# Nanobody Swaps at a Tyrosine-Rich, Basic Face of a Bacillales Nitroreductase

The target is an NAD(P)H nitroreductase from Bacillales, one of a family of flavoenzymes that reduce nitro compounds. The binder is a nanobody, a single antibody domain that reaches its target mainly through three loops: CDR1, CDR2 and CDR3. The site poses a mixed problem. Its surface is crowded with tyrosines, which offer both flat aromatic faces and polar hydroxyls, and lysines and arginines sit among them. A binder has to cover the rings without leaving the charges and polar groups poorly matched.

All structures and binding effects described here were computed, not measured, and only experiments could confirm them.

Target sequence: MAIQTTIQERRTVRELETTSIPRETLYKLLEIASYAPFHSKQEPWHVTIIEDPNEKQHFLEQVLVSYQRTGVTSNYTEEQHEKLRQSYTSYYHDTPLHLLVTTDREDTEKKQLESVGATSAFIQNLQLSAWEEEIGVVWRTNPYIFDEEFGRAMGVPEDQKMIGSLHLGYPKRVPKKKERKSVESWTQTLNQVLGIE

Starting nanobody: QVQLVESGGGLVQAGGSLRLSCAASGSIFDDYLTGWYRQAPGKQRELVAAIFPEDIIDYADSVKGRFTLSRDNAKNTVYLQMNSLKPEDTAVYYCNVVAGSDYWGQGTQVTVSS

Residues are numbered sequentially along each chain as shown, so antibody numbering schemes do not apply. In the starting model, CDR2 supplied most of the contacts. Binder F52 lay over the target's Y76, K83, L84 and Y88, while binder E54 reached Y67, Y92 and R140. Binder D55 and D58 formed salt bridges with the target's R14 and K83. CDR1 added D31 and L33, and CDR3 added V98. Each round below compares a swap with the working design, which at first was this starting nanobody.

## 1. E54->N

Binder E54, in CDR2, hydrogen-bonded to the target's Y67 and Y92 and rested against Y67, Y88, Y92 and R140. Its backbone also hydrogen-bonded to R140. The swap put a shorter, neutral amide in place of the acid.

For E54->N, predicted binding to the target was much lower, and the working design stayed as it was. The model found no placement of N54 that could be trusted, so there are no new contacts to compare. Loss of the negative charge near R140 is a likely contributor.

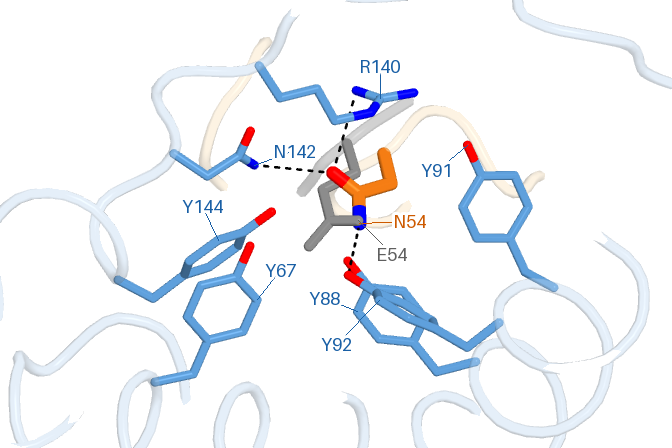
Close-up of E54->N, with the old side chain in gray, the new one in orange and the target's residues, including Y67, Y88, Y92 and R140, in blue. Only one of the repeated predictions is pictured each time, with dashes for its possible hydrogen bonds; the text follows the consensus of the predictions, so the two can differ.

## 2. Y32->L/V98->A

Binder Y32, in CDR1, had no steady contact with the target. Binder V98, in CDR3, lay against the target's N75 and Y76. One swap removed an aromatic ring and the other trimmed a small greasy side chain.

Predicted affinity for the target after Y32->L/V98->A was about unchanged, and neither swap was kept. L32 still made no steady contact, while A98 now touched V72 instead of N75 and Y76. Elsewhere, binder P53 met N142, and the backbone of binder Y59 hydrogen-bonded to K83. These small gains may have offset the lost V98 contacts.

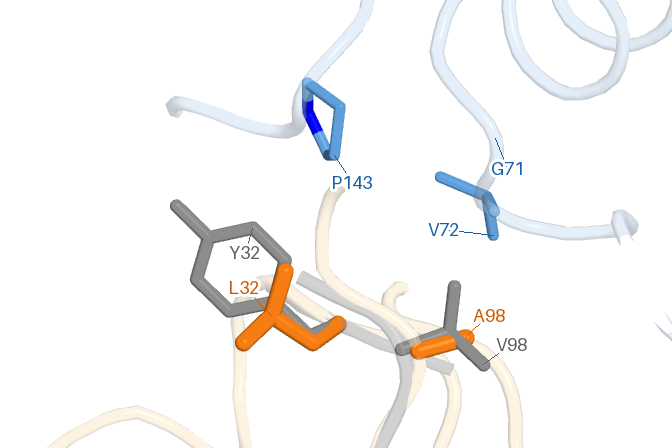
Close-up of Y32->L and V98->A, with the old binder laid onto the new pose, near the target's G71, V72 and P143.

## 3. L33->M

Binder L33, in CDR1, rested on the target's Y76 and Q80. Methionine is also nonpolar, but longer and more flexible.

Against the target, L33->M made for a better binder by prediction, and M33 was carried forward. It touched the same two residues. Around it, binder L47 now reached K83, D55 also lay against R14, and the backbone of A99 hydrogen-bonded to N75. Methionine's extra length may suit this spot better, though its own list of contacts did not change.

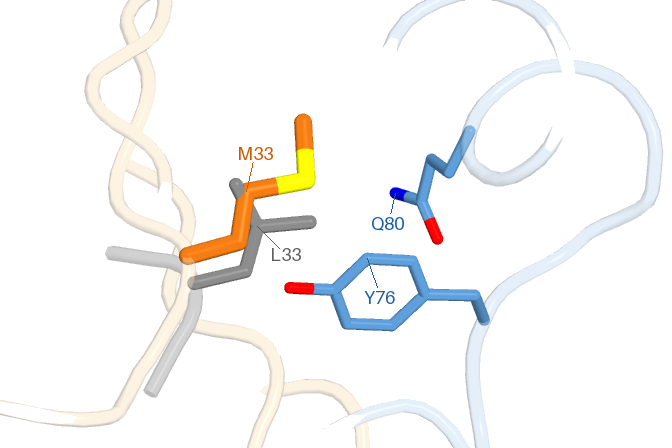
Close-up of L33->M beside the target's Y76 and Q80.

## 4. P53->V/E54->D

Both positions are in CDR2. In the working design, binder P53 lay against the target's Y67 and V72, and its backbone hydrogen-bonded to Y88. Binder E54 hydrogen-bonded to Y67 and Y92, touched Y88, Y92, R140 and N142, and now also formed a salt bridge with R140. Aspartate keeps the charge of glutamate on a shorter side chain.

Predicted binding to the target after P53->V/E54->D was reduced, tentatively, and both swaps were dropped. V53 kept Y67 and V72 but lost its backbone bond to Y88. D54 hydrogen-bonded to Y67 and N142, and its backbone to Y88 and R140, but the salt bridge and the Y92 contacts were gone. The shorter acid may simply reach less far, although the pair cannot show which swap did the harm.

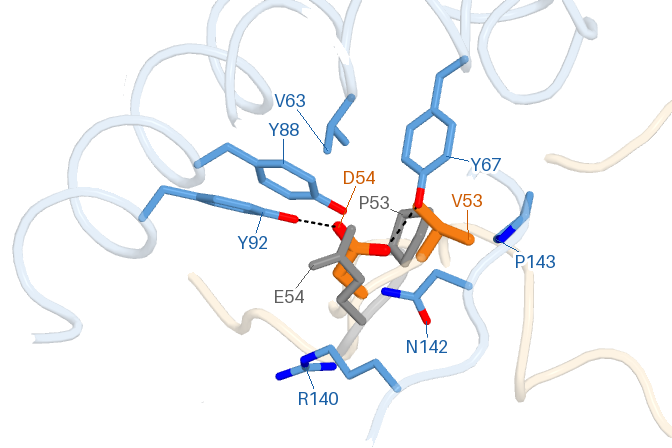
Close-up of P53->V and E54->D among the target's Y67, Y88, Y92, R140 and N142.

## 5. E54->D/I56->L

This round paired the same acid swap with a change at binder I56, a CDR2 residue lying against the target's S87, Y88 and Y91. E54 still had the contacts described in round 4. Leucine has the same size as isoleucine but a different branching.

For E54->D/I56->L, predicted binding to the target was lower, and the working design was retained. The binder shifted on the surface. D54 kept hydrogen bonds to Y92 and, through its backbone, R140, and gained one to Y88, but lost its own salt bridge; binder D55 formed one with R140 instead. L56 touched only Y88. A shorter acid at 54 again fits the result, but the two swaps remain unseparated.

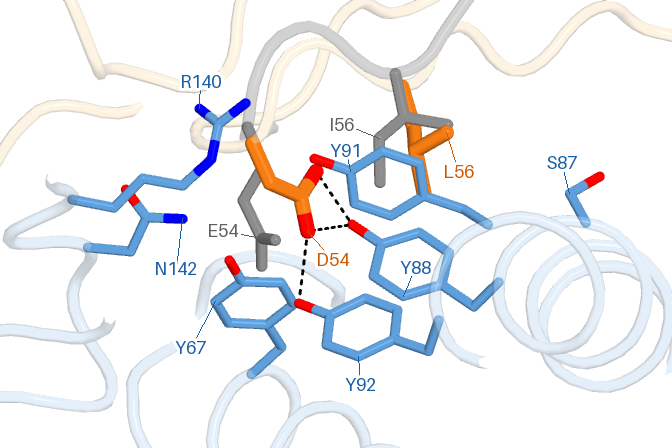
Close-up of E54->D and I56->L near the target's S87, Y88, Y91, Y92 and R140.

## 6. D55->E/I56->L

Binder D55, in CDR2, touched the target's R14 and formed a salt bridge with it. Here it became the longer acid, while I56, resting on S87, Y88 and Y91, again became leucine.

Predicted affinity for the target after D55->E/I56->L was reduced, so neither swap was adopted. E55 still lay against R14 but no longer formed the salt bridge. L56 kept all three of its contacts, and binder F52 lost its contact with Y88. These changes do not settle which swap was responsible.

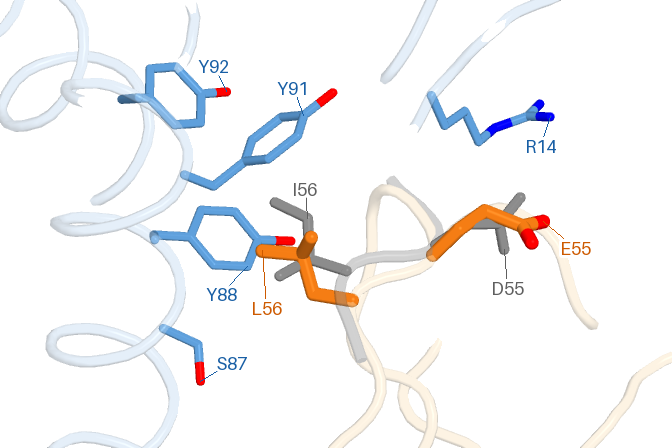
Close-up of D55->E and I56->L beside the target's R14, S87, Y88 and Y91.

## 7. I56->F

This round tested I56 alone. The isoleucine lay among the target's S87, Y88 and Y91, and phenylalanine would bring a larger, flat ring to a surface already rich in rings.

Against the target, I56->F made for a worse binder by prediction, and I56 stayed. F56 touched L84, S87 and Y88 but gave up Y91. Binder L47 and F52 both lost K83, and D55 no longer rested on R14. The bulkier ring probably fits less comfortably here and disturbs its neighbors.

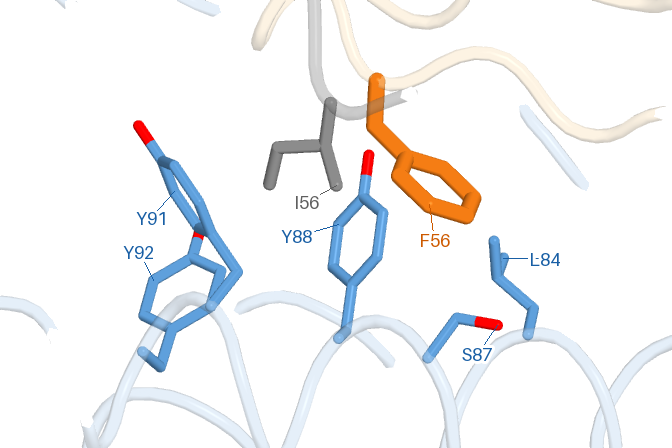
Close-up of I56->F near the target's L84, S87, Y88 and Y91.

## 8. E54->Y/A99->H

Binder E54 kept its hydrogen bonds to the target's Y67 and Y92 and its salt bridge with R140. Binder A99, in CDR3, hydrogen-bonded to N75 through its backbone. The swaps introduced two larger ring-bearing side chains, one of them replacing the acid.

Predicted binding to the target after E54->Y/A99->H was reduced, tentatively, and the working design did not change. The pose shifted. Y54 lay across S87, Y88, Y91, Y92 and R140, with a backbone hydrogen bond to S87. H99 moved onto P143 and lost the bond to N75. Binder D30 and D31 formed new salt bridges with R140, and D30 formed another with R14. Tyrosine's lack of negative charge beside R140 may have contributed, though the histidine could also have mattered.

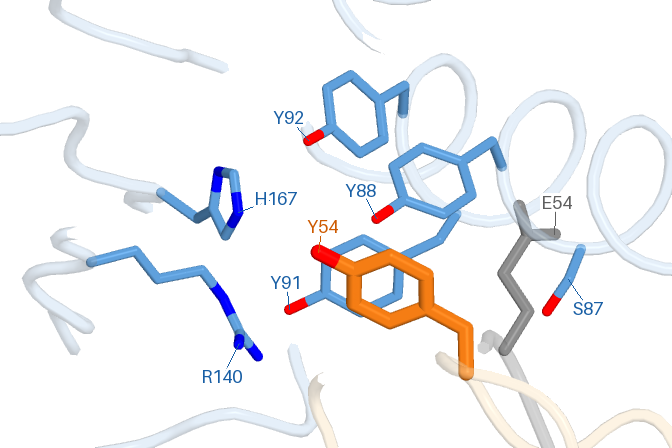
Close-up of E54->Y, with the old binder laid onto the new pose, near the target's S87, Y88, Y91, Y92 and R140.

## 9. F29->S/G100->E

Binder F29, in CDR1, had no steady contact with the target. Binder G100, in CDR3, hydrogen-bonded to N75 through its backbone. The swaps exchanged a greasy ring for a small polar group and gave the glycine position an acidic side chain.

For F29->S/G100->E, predicted binding to the target was higher, and both swaps entered the working design. S29 still made no steady contact, and E100 kept the backbone bond to N75. Binder E54 gained a hydrogen bond to Y88, while F52 lost its contact with Y88 and D55 its packing against R14. The contacts do not clearly explain the gain or show which swap produced it.

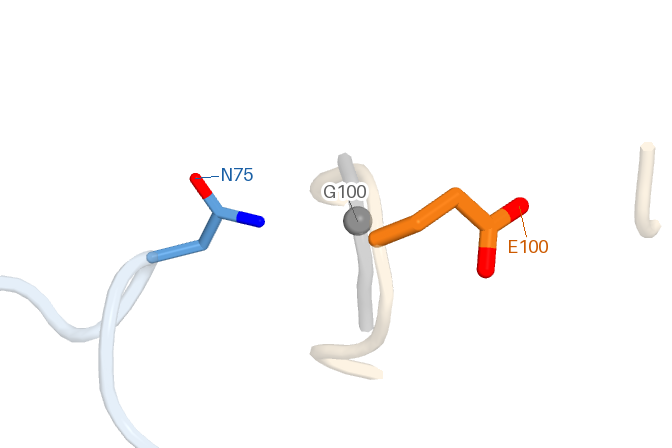
Close-up of G100->E beside the target's N75.

## 10. E100->D/D102->S

Binder E100 used its backbone to hydrogen-bond to the target's N75. Nearby in CDR3, D102 had no steady contact. One swap shortened an acid and the other removed one.

Predicted affinity for the target after E100->D/D102->S was improved, and both swaps were carried forward. D100 preserved the bond to N75, and S102 remained without a steady contact. With the listed contacts unchanged, the cause is unclear.

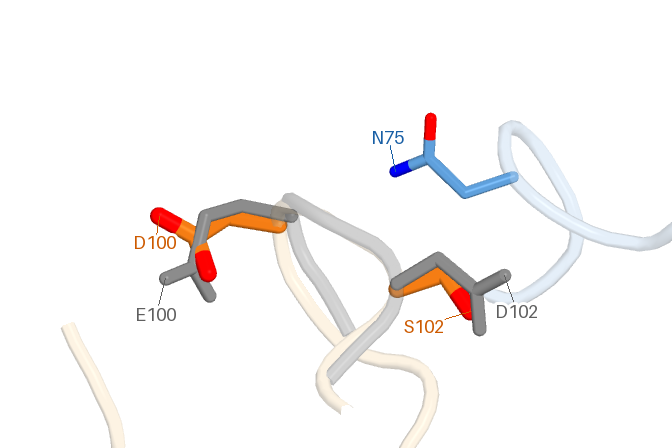
Close-up of E100->D and D102->S near the target's N75.

## 11. D31->L/F52->I

Binder D31, in CDR1, hydrogen-bonded to the target's N142 and lay against P143. Binder F52, in CDR2, covered Y76, K83 and L84. The swaps replaced an acid with a greasy side chain and an aromatic ring with a smaller branched one.

Against the target, D31->L/F52->I made for a much worse binder by prediction, and neither swap was kept. The pose moved. L31 had no steady contact, and I52 touched V72, L84 and Y88. Binder M33 left Y76 and Q80 for V72, and Y37 lost its hydrogen bond to Q80. Losing both a polar group and an aromatic ring probably hurt, but their shares cannot be separated.

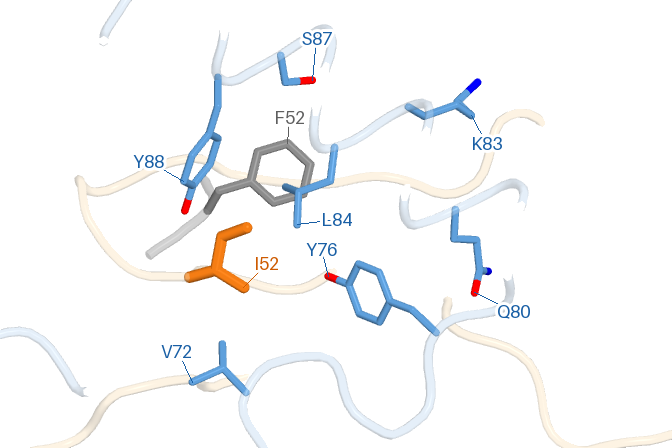
Close-up of F52->I near the target's V72, Y76, K83, L84 and Y88.

## 12. P53->L

Binder P53 rested on the target's Y67, and its backbone hydrogen-bonded to Y88. Leucine is larger and lacks proline's rigid ring.

Predicted binding to the target after P53->L was greatly reduced, tentatively, and P53 stayed. L53 kept both contacts and added V72 and P143, while binder F52 touched Y88. The one listed loss was D31's hydrogen bond to N142. That seems too little to explain so large a drop, and it shows that more contacts need not mean a better prediction.

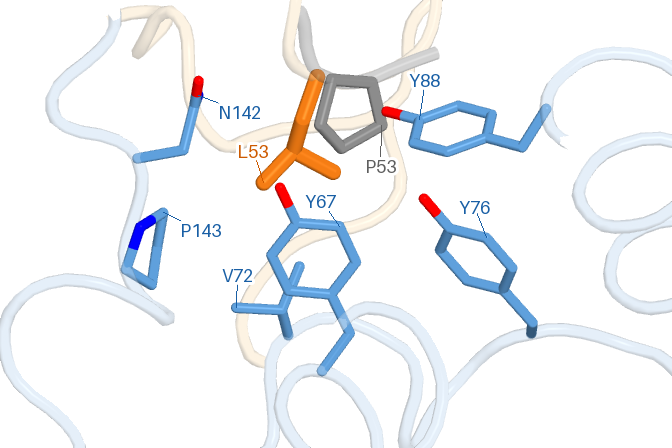
Close-up of P53->L near the target's Y67, V72, Y88 and P143.

## 13. I56->F

The swap from round 7 was tried again, now in the improved working design. I56 still rested on the target's S87, Y88 and Y91.

For I56->F, predicted binding to the target was lower, and the isoleucine was retained. F56 kept S87 and Y88 but again lost Y91, and the binder shifted. D30 and D31 formed salt bridges with R14 and R140 respectively, while D31 left N142 and P143 and M33 left Y76. As before, the larger ring appears to be a poorer fit.

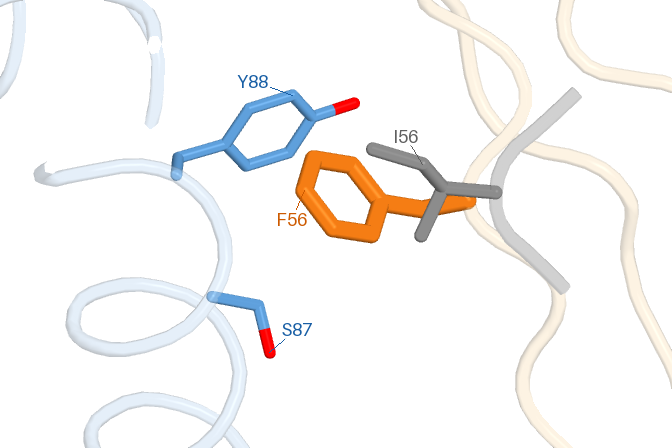
Close-up of I56->F, with the old binder laid onto the new pose, near the target's S87 and Y88.

## 14. F52->Y/E54->K

Binder F52 lay over the target's Y76, K83 and L84. E54 hydrogen-bonded to Y67, Y88 and Y92 and formed a salt bridge with R140. The first swap added a hydroxyl to the ring; the second reversed a charge.

Predicted affinity for the target after F52->Y/E54->K was greatly reduced, and the working design was unchanged. Y52 kept its three contacts and added S87 and Y88. K54 kept only a backbone hydrogen bond to R140 and a contact with N142, and the pose shifted. Placing a positive lysine near positive R140 is a likely problem, though the tyrosine was not tested apart from it.

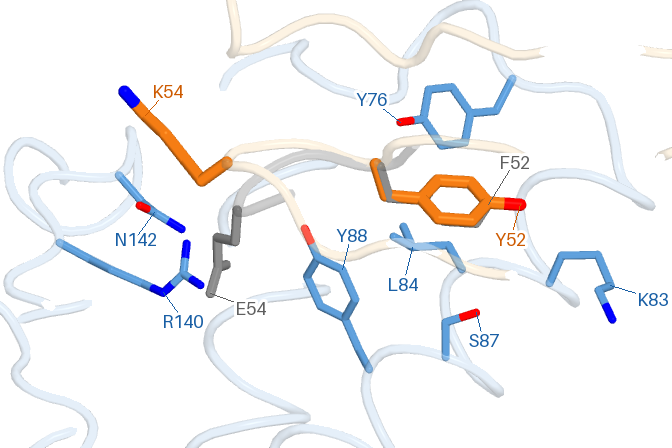
Close-up of F52->Y and E54->K near the target's Y76, K83, L84, Y88, R140 and N142.

## 15. N96->I/A99->Q

Both positions are in CDR3. Binder N96 hydrogen-bonded to the target's Q80, and the backbone of A99 to N75. The swaps made one side chain greasy and the other longer and polar.

Against the target, N96->I/A99->Q made for an essentially unchanged binder by prediction, and neither swap was carried forward. I96 kept only a marginal contact with Q80, Q99 preserved the backbone bond to N75, and binder P53 now met V72. The N96 hydrogen bond may therefore be worth little, or its loss may have been offset.

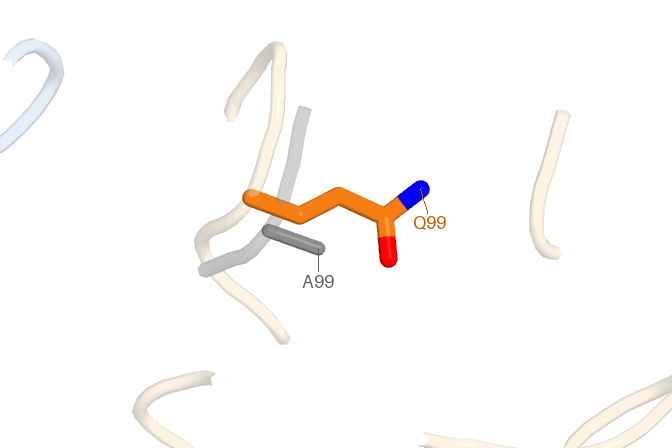
Close-up of A99->Q, where no target residue is close enough to be drawn.

## 16. F52->N

Here F52 changed alone. Its ring covered the target's Y76, K83 and L84; asparagine is smaller and polar.

Predicted binding to the target after F52->N was greatly reduced, tentatively, and F52 was kept. N52 touched only Y88, and the binder shifted. D30 formed a salt bridge with R14, and D31 exchanged N142 and P143 for hydrogen bonds to T141, while M33 lost Y76. The likely reason is the loss of a large nonpolar ring from this surface.

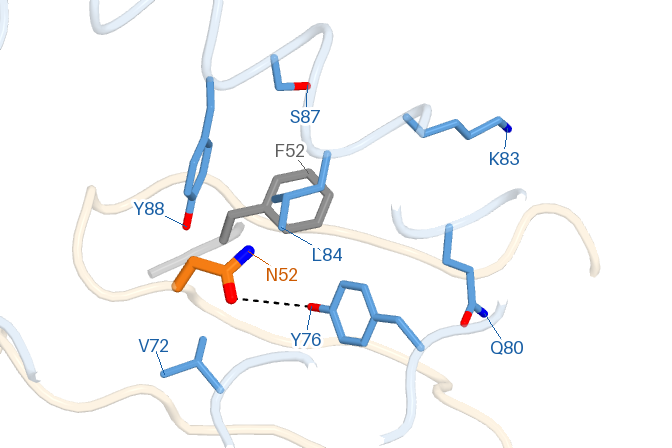
Close-up of F52->N near the target's Y76, K83, L84 and Y88.

## 17. F52->S/S101->R

F52 had the same three contacts as in round 16. Binder S101, in CDR3, only grazed the target's N75. The swaps placed a very small polar side chain in CDR2 and a long positive one in CDR3.

For F52->S/S101->R, predicted binding to the target was much lower, and neither swap was adopted. S52 hydrogen-bonded to Y88 and touched it, but lost Y76, K83 and L84. R101 had no steady contact. In the shifted pose, D31 lost N142 and P143. Loss of the ring probably contributed, as its replacement alone was costly in round 16; the arginine's share is unknown.

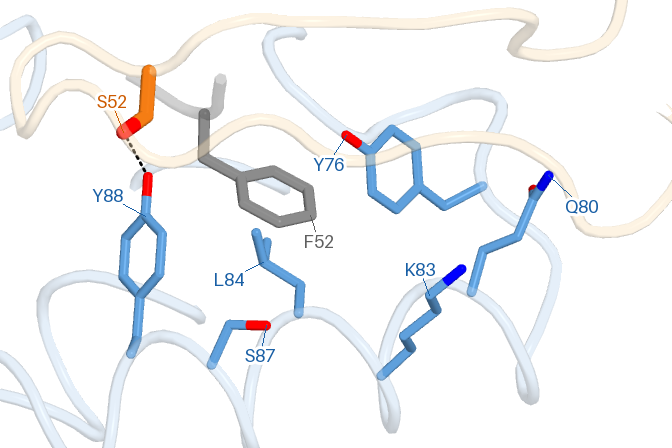
Close-up of F52->S near the target's Y76, K83, L84 and Y88.

## 18. D55->N

Binder D55 formed a salt bridge with the target's R14. Asparagine is nearly the same size but carries no charge.

Predicted affinity for the target after D55->N was about unchanged, so the aspartate stayed. N55 made only slight contact with R14 and R140. The R14 salt bridge therefore seems to add little in this model.

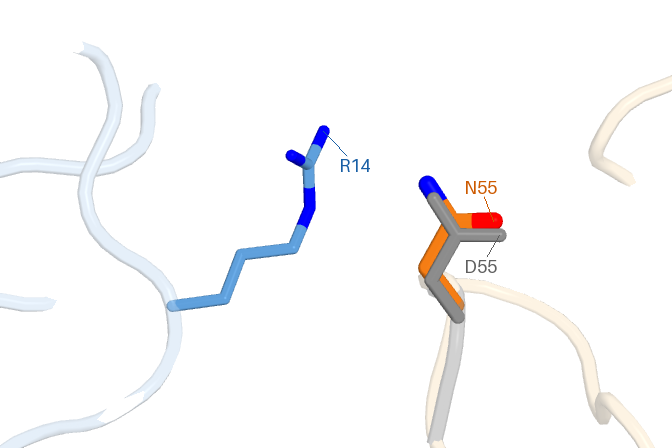
Close-up of D55->N beside the target's R14.

## The final design

The best design overall was the working design from round 10. Relative to the start, it carries F29->S, L33->M, G100->D and D102->S. It is predicted to bind far better than the starting nanobody, and the model is confident in its computed interface.

Final nanobody: QVQLVESGGGLVQAGGSLRLSCAASGSISDDYMTGWYRQAPGKQRELVAAIFPEDIIDYADSVKGRFTLSRDNAKNTVYLQMNSLKPEDTAVYYCNVVADSSYWGQGTQVTVSS

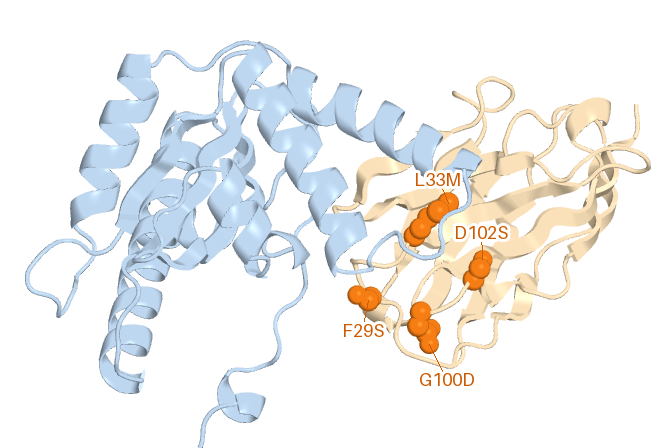
The whole final complex, with the target in pale blue, the binder in pale orange and the side chains that differ from the start as orange spheres.

## What this target wants from a binder

The predictions favor a CDR2 loop that combines an acid with well-fitted nonpolar groups. At binder position 54, they favor glutamate, which reaches the target's tyrosines and pairs with R140. Asparagine alone was much worse. Aspartate, tyrosine and lysine also did worse, though always alongside another swap. Both charge and length appear useful.

At position 52, the predictions favor a large aromatic ring over Y76, K83 and L84. Asparagine alone was much worse, and the pairs containing isoleucine or serine agreed. Tyrosine remains unresolved because it was paired with the lysine at 54. Position 53 favors proline: leucine alone was much worse despite added contacts, and valine was worse in a pair. Position 56 favors isoleucine over phenylalanine, which lost in both tests, while leucine was tried only in losing pairs.

In CDR1, methionine at 33 is favored over leucine against Y76 and Q80. D31 meets N142 and P143, but its importance was never isolated. The charge at D55 looks dispensable, since asparagine there was about neutral.

In CDR3, the backbone bonds to N75 survived several side-chain changes. The gains from F29->S/G100->E and E100->D/D102->S came in pairs, so they support those combinations rather than any single rule. The main things to avoid are losing the acid at 54, putting a small polar residue at 52, and adding bulk at 53 or 56 merely to gain contacts.